# Tuning a minibinder against a phage tail protein

The starting design is a 72-residue minibinder that lays its second helix along a largely helical phage tail protein from Oxalobacteraceae.

Starting design: DPRKEYRRMLRKEIRKFERKVKKTLRKIRKAIKRGGNSGEEIARLLLRLIQIFQRFDEILGIFADMAVLVFY

Target: MSKQKIKVKLGNAPKNFKKVVEIVLLSGVIGEIEMSFIYRTRKQFAELVDERMAAAAEAEKVEAEKQSELETAGAAGGAPAVVKSKTVLDWFNEADEGNAAYVLKIADGWDLDDPFTEKSLLQLENENPGALNAIATVYRTAVAEARTKN

A model of the two together, with the target as the first chain:
Amino acid sequence: MSKQKIKVKLGNAPKNFKKVVEIVLLSGVIGEIEMSFIYRTRKQFAELVDERMAAAAEAEKVEAEKQSELETAGAAGGAPAVVKSKTVLDWFNEADEGNAAYVLKIADGWDLDDPFTEKSLLQLENENPGALNAIATVYRTAVAEARTKN
Amino acid sequence: DPRKEYRRMLRKEIRKFERKVKKTLRKIRKAIKRGGNSGEEIARLLLRLIQIFQRFDEILGIFADMAVLVFY
């Protein structure tokens, strides 16, 4: 099969590009999902990284403030507020929500019959552990591959 | 030099992670040494460790994206 080639035009970049993501089902069978990833220019991708770094810095600041408040309350001899314990399920949900949020930033669709939503992404990960990471890895590889070849 | 800056920033994040883990482990050791009815405090501190690891995993994801910009 010949590879498709087109003439390069400035300002005519596609809005997205397609890549197949392979996931290993719990049965051991290879499943395929054709993802529609958002095309980002170099500067747009840097903006995504800046946004993620800013969000992480804010989360770190909030966490540091919470820890300081707990230490101050303990040092003053006051009774600490009741702290809700996280369950194992809570740990998985938080991690999966973070990974799903990332996928929603880098992609706008897929070829599955299910709607492309956070709920569907969480279900995908729950039924196929590692699926969201596989999607993210294919995206990063595709971006890196284009830069290397050019 | 973006590669030098990348490594500098990653080392800074690793050091922050290490300090948070070390501080939390020290508190766990103190709670164990106190004995008595410290089980709830130890459980809370173990949850804190998990949160520190989860945050660091998010940071590594950001640095994976940054690596695409810096090295590719």

Binder Ile62, Met66, Val68 and Leu69 cover a nonpolar patch around target Phe45, Val49 and Met53, while binder Ile50 rests on target Trp91. Lysines on the binder's first helix pair with target Glu60 and Glu71.

All structures and binding outcomes here are computed, and none has been measured. Each variant makes changes to the working design, the best binder so far.

## Variant 1

Is Arg55Gln/Val68Asp likely to improve, impair or maintain binding?

Result: It likely impairs it, and the binder has no reliable placement. Arg55 had paired with target Glu63, and Val68 had touched target Phe45 and Val143. Burying a charge at that nonpolar site is a plausible cost. The starting design stays.

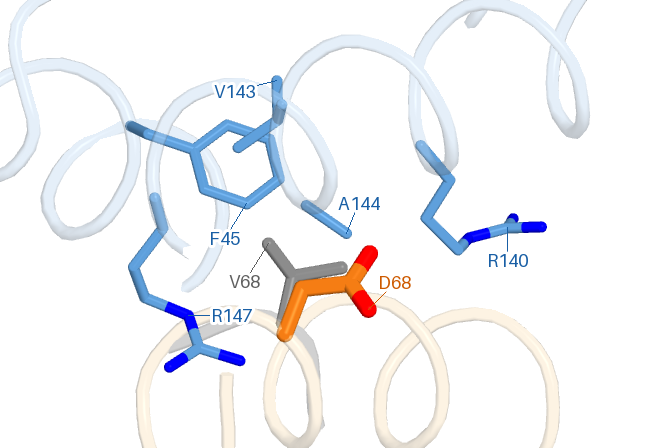
Binder Val68Asp near target Phe45 and Val143, with the old side chain gray, the new one orange and target residues blue. In every panel, a dashed line is a polar contact in that particular model; the discussion ignores those that don't recur across predictions.

## Variant 2

Does Lys20Ala/Arg55Lys/Leu69Phe reduce predicted affinity?

Result: Yes, it does, leaving the pose uncertain. Alanine cannot keep Lys20's salt bridge to target Glu60, and phenylalanine may crowd Leu69's place against target Phe45, Ala46 and Val49. The changes are dropped.

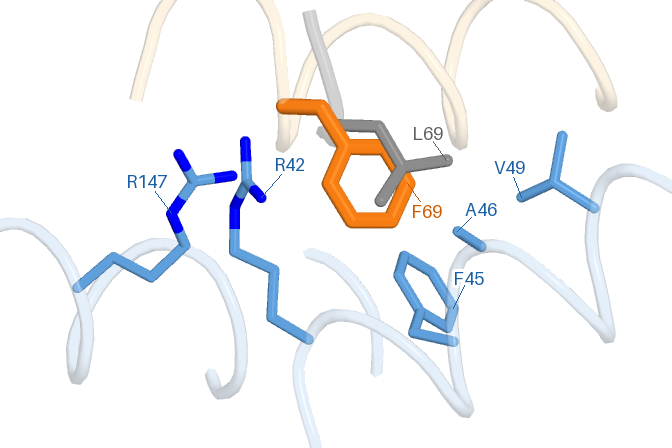
Binder Leu69Phe near target Phe45, Ala46 and Val49.

## Variant 3

Does Tyr72Phe tend to improve or spoil modelled binding?

Result: It seems to do neither. The ring still meets target Ala144, and a backbone hydrogen bond replaces packing against target Arg147. The hydroxyl appears dispensable, but the working design keeps tyrosine.

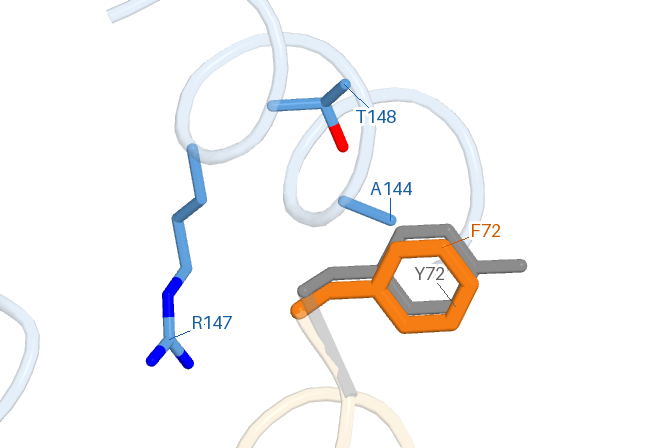
Binder Tyr72Phe near target Ala144 and Arg147.

## Variant 4

Is Gly61Ser bad news for predicted binding?

Result: No, it is good news, and serine is carried forward. Glycine only grazed target Arg52 and Arg140, whereas serine hydrogen-bonds to both. A small polar side chain seems to suit this gap, although binder Tyr72 stops packing against target Arg147.

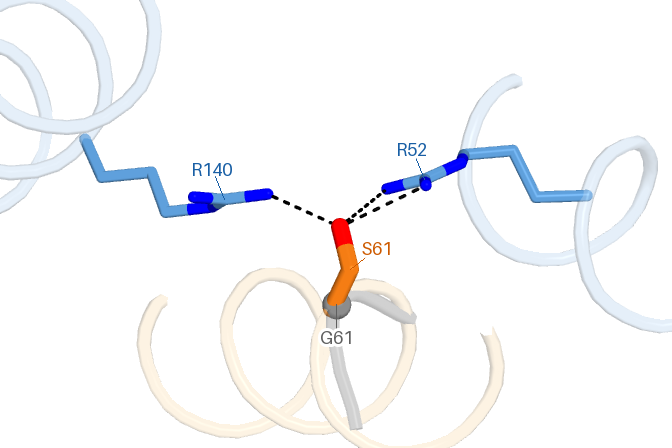
Binder Gly61Ser near target Arg52 and Arg140.

## Variant 5

True or false: Ile59Tyr/Ser61Ile/Leu69Tyr weakens predicted binding.

Result: True, it becomes far weaker, with no dependable pose. Isoleucine lacks Ser61's hydroxyl for the target arginines. Tyrosines may be too bulky where Ile59 skimmed target Ala56 and Leu69 met target Phe45. None is kept.

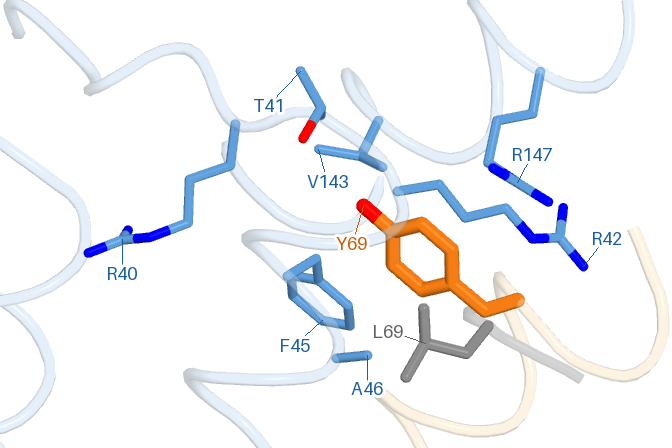
Binder Leu69Tyr near target Arg42, Phe45 and Ala46.

## Variant 6

Should Leu47Gly/Gln54Leu/Tyr72His improve, impair or maintain binding?

Result: It likely improves it, and all three are adopted. Leu54 packs against target Trp91, where glutamine had hydrogen-bonded to the backbone, while Gly47 gives up most of its contact with that residue. His72 keeps tyrosine's contacts, and binder Val68 reaches target Ala144. Leucine against the indole ring may help, though no change is isolated.

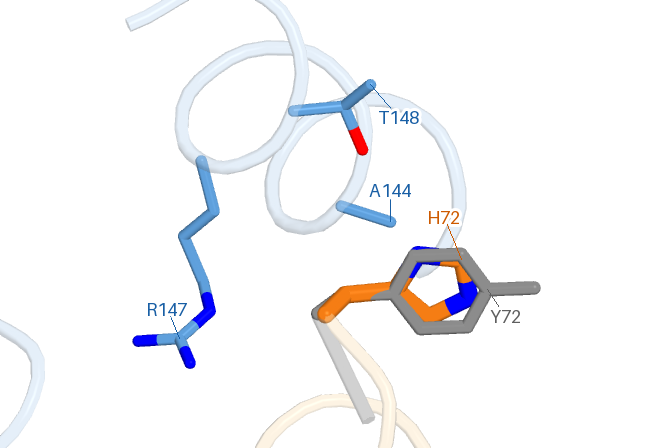
Binder Tyr72His near target Ala144 and Arg147.

## Variant 7

Does Leu54Ile/Arg55Lys/Ile62Phe lower the computed affinity?

Result: Yes, greatly, and the binder cannot be placed with confidence. Leu54 had touched target Trp91, Arg55 target Ala59, and Ile62 target Arg52 and Met53. Different branching or a larger ring may disturb that fit. The working design stands.

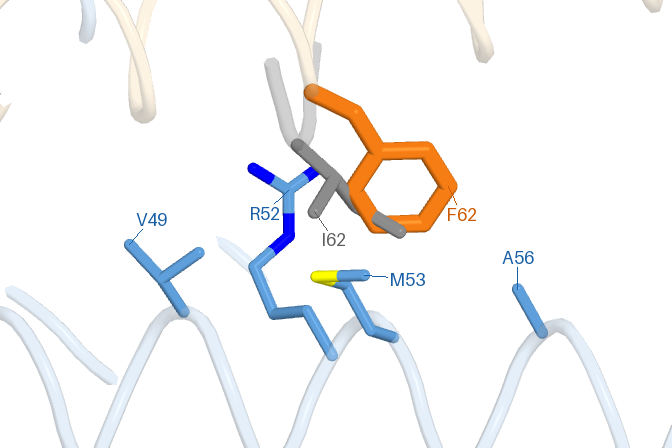
Binder Ile62Phe near target Arg52 and Met53.

## Variant 8

Would you expect Asp1Gly/Glu58Leu to help or spoil binding?

Result: The prediction suggests neither, so they are not adopted. Position 1 has no lasting target contact. Leu58 forfeits glutamate's salt bridge to target Arg52, and binder Ser61 loses a hydrogen bond to target Arg140, so neither link looks essential.

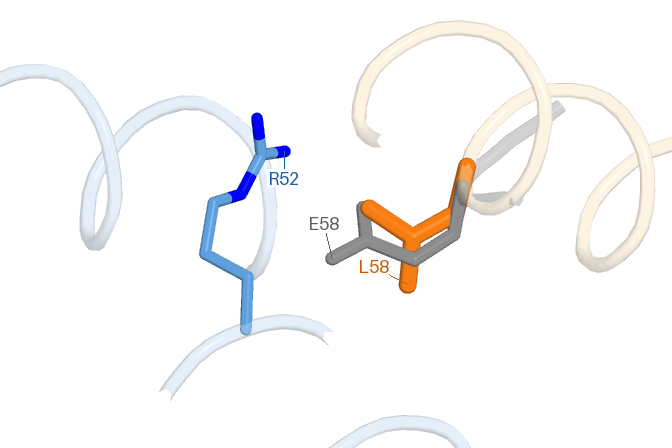
Binder Glu58Leu near target Arg52.

## Variant 9

Is Lys27Tyr/Arg55Tyr/Leu69Gln bad news for modelled binding?

Result: Yes, very bad news, and no trustworthy pose emerges. Tyrosine cannot form Lys27's salt bridge to target Glu71, and a second tyrosine replaces the arginine on target Ala59. Gln69 brings a polar amide to the nonpolar patch, a possible penalty. All are discarded.

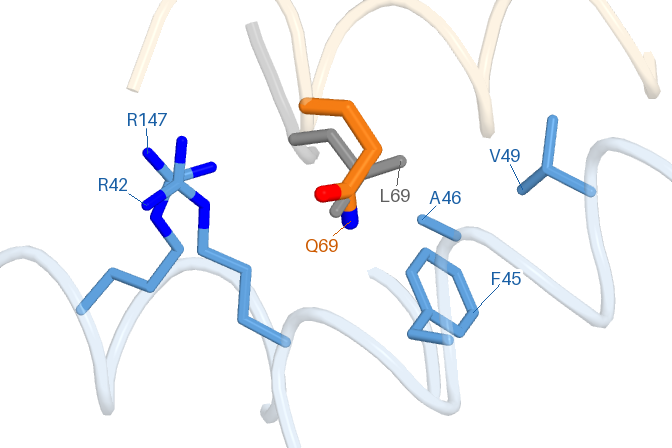
Binder Leu69Gln near target Phe45, Ala46 and Val49.

## Variant 10

True or false: Lys22Arg/Asn37Gly/Arg55Phe makes a weaker predicted binder.

Result: False, it becomes stronger and takes over as the working design. Positions 22 and 37 make no steady target contact. Phe55 lies against target Ala56 and Glu60 instead of Ala59, and binder Gln51 and His72 gain packing. This may outweigh the hydrogen bonds that binder Ser61 loses.

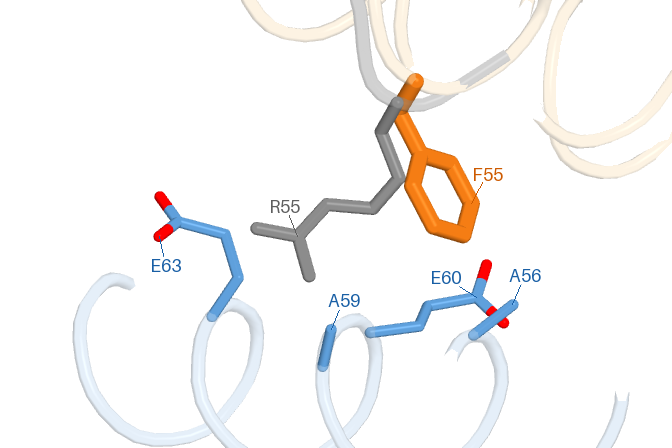
Binder Arg55Phe near target Ala56, Ala59 and Glu60.

## Variant 11

Is Glu18Arg/Ala43Pro likely to improve, impair or maintain binding?

Result: It likely improves it, and both are carried forward. Neither position steadily touches the target before or after, and binder His72 loses packing against target Arg147. The contacts do not explain the gain.

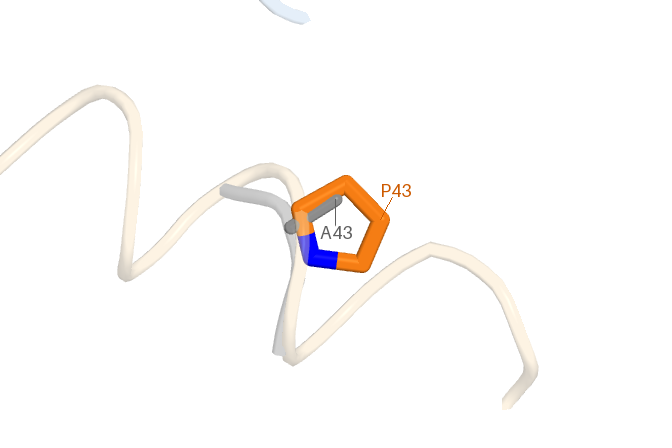
Binder Ala43Pro, with no target residue close enough to draw.

## Variant 12

Does Lys30Arg/Asp57Glu reduce predicted affinity?

Result: No, it leaves it about as it is. Both changes preserve charge at positions without lasting target contact, although binder Arg44 slips off target Ser85. The working design is unchanged.

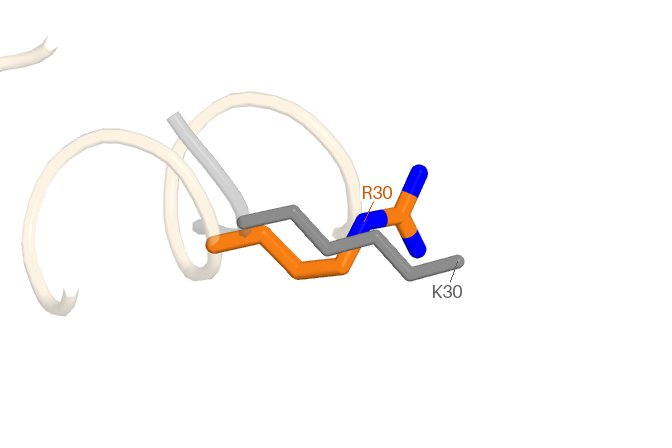
Binder Lys30Arg, with no target residue near enough to show.

## Variant 13

Does Lys4Arg/Gly47Arg/Ser61Glu tend to improve or spoil computed binding?

Result: It tends to spoil it, and the set is dropped. Arg4 makes no steady contact. Arg47 keeps glycine's backbone bond to target Trp91 and adds contacts from target Ser85 to Val88. Glu61 trades a hydrogen bond to target Arg52 for a salt bridge to target Arg140. Meanwhile binder Lys16 and Lys23 lose their salt bridges, so the longer side chains may shift the binder unfavorably.

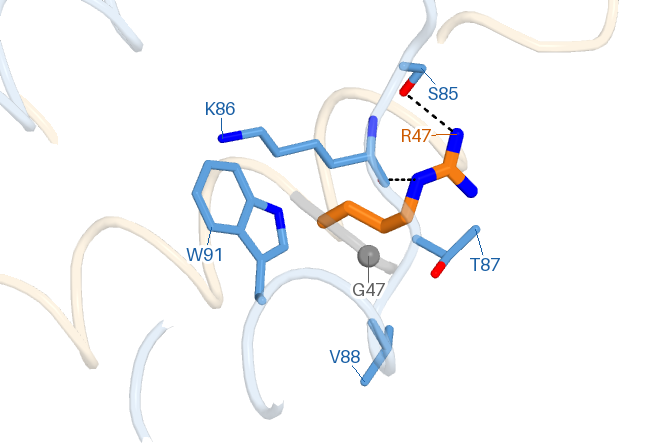
Binder Gly47Arg near target Ser85, Val88 and Trp91.

## Variant 14

Is Leu10Phe/Gln51Gly/Glu58Leu bad news for predicted binding?

Result: No, it is good news, and all three join the working design. Position 10 has no steady target contact. Gly51 gives up glutamine's hydrogen bond and packing with target Glu63 and only brushes target Trp91. Leu58 skims target Arg52, as glutamate did here, and also Ala56. A smaller residue 51 might let the helix settle, but the contacts offer no clear explanation.

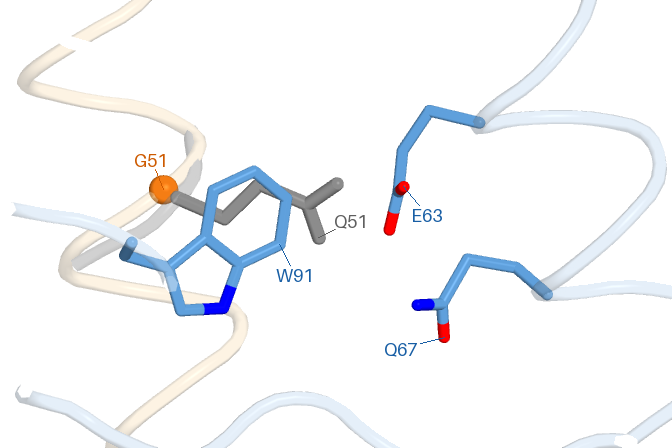
Binder Gln51Gly near target Glu63, Gln67 and Trp91.

## Variant 15

True or false: Phe55Leu/His72Tyr weakens modelled binding.

Result: True, it becomes weaker, so neither is kept. Leu55 touches target Glu63 in place of the ring's partners, target Ala56 and Glu60. Tyr72 stays on target Ala144 but lacks the backbone bond to target Arg147. Either loss could matter.

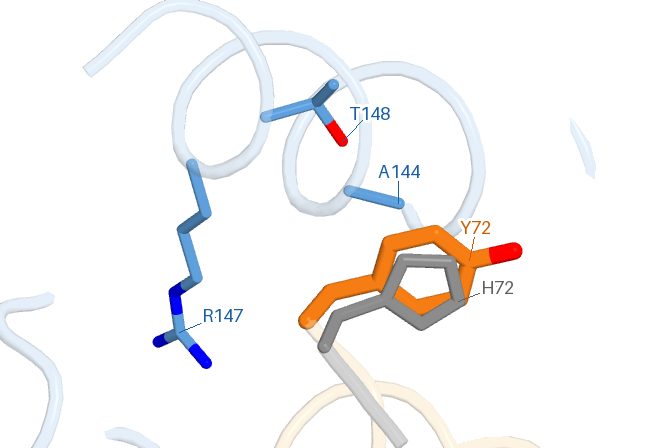
Binder His72Tyr near target Ala144 and Arg147.

## Variant 16

Should Ile50Tyr/Leu58Glu improve, impair or maintain binding?

Result: It likely impairs it severely, and both are rejected. Tyr50 keeps isoleucine's contacts with target Trp91 and Phe92 but loses Val88, and binder salt bridges rearrange. Glu58 pairs with target Arg52. Since variant 8 showed little preference at position 58, an ill-fitting tyrosine is the likelier cause.

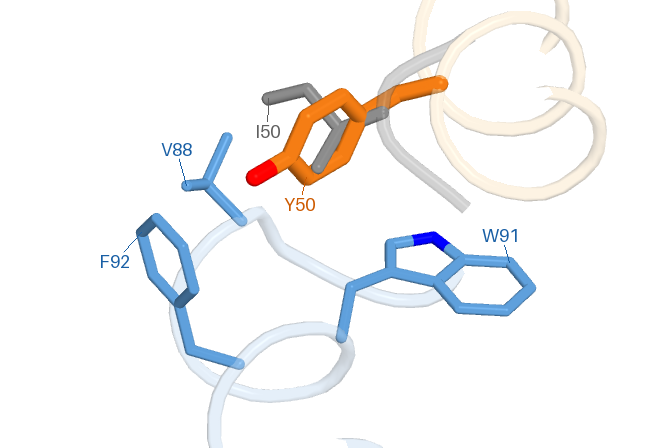
Binder Ile50Tyr near target Val88, Trp91 and Phe92.

## Variant 17

Does Asp65Leu/Leu69Met/His72Gln lower the expected affinity?

Result: Yes, it lowers it, and the working design stays. Leu65 adds packing but loses aspartate's salt bridges to target Arg52 and Arg140 and its hydrogen bond to target Tyr102. Met69 packs much as leucine did, without the backbone bond to target Arg42. Gln72 leaves target Ala144 and packs against Arg147. Removing the charge between two arginines is a plausible main cost.

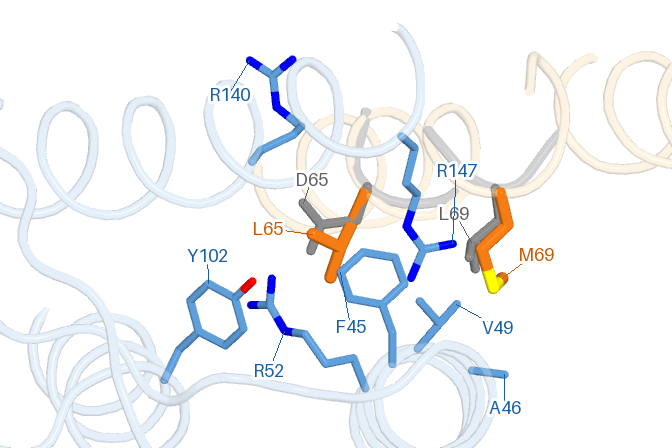
Binder Asp65Leu/Leu69Met near target Phe45, Arg52, Tyr102 and Arg140.

## What the predictions favor

The best design is variant 14, which accumulates the changes from variants 4, 6, 10 and 11. It has a confidently modelled interface and is predicted to bind far better than the start.

Final design: DPRKEYRRMFRKEIRKFRRKVRKTLRKIRKAIKRGGGSGEEIPRLLGRLIGIFLFFDLILSIFADMAVLVFH

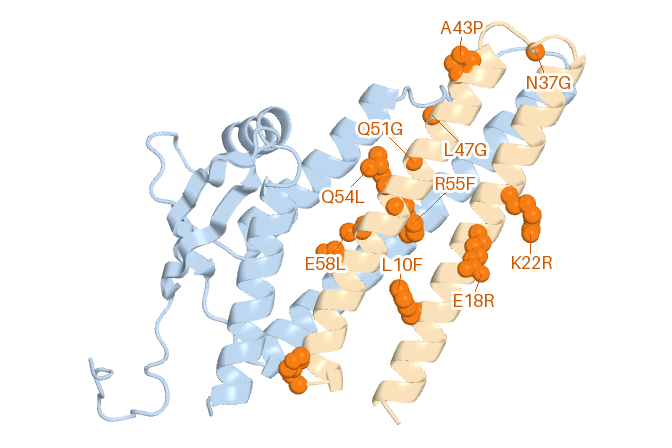
The final complex, with the target pale blue, the binder pale orange and side chains that differ from the start as orange spheres.

The predictions favor nonpolar side chains along the binder's second helix. Ile50 and Leu54 cover target Trp91 and Phe92, and Phe55 lies on target Ala56 and Glu60. Ile62, Met66, Val68 and Leu69 fill the patch around target Phe45, Val49 and Met53.

Between target Arg52 and Arg140, they favor a small polar Ser61 and an acidic Asp65. Binder Lys16, Lys20, Lys27 and Arg48 complement the target's glutamates, His72 sits by target Ala144 and Arg147, and glycine is accepted at binder positions 47 and 51.

They argue against aromatic rings at binder positions 50, 62 and 69, charged or polar groups at 68 and 69, long or bulky replacements for Ser61, and loss of the charge at 65. Each of these warnings comes from changes made in combination, so none is established on its own.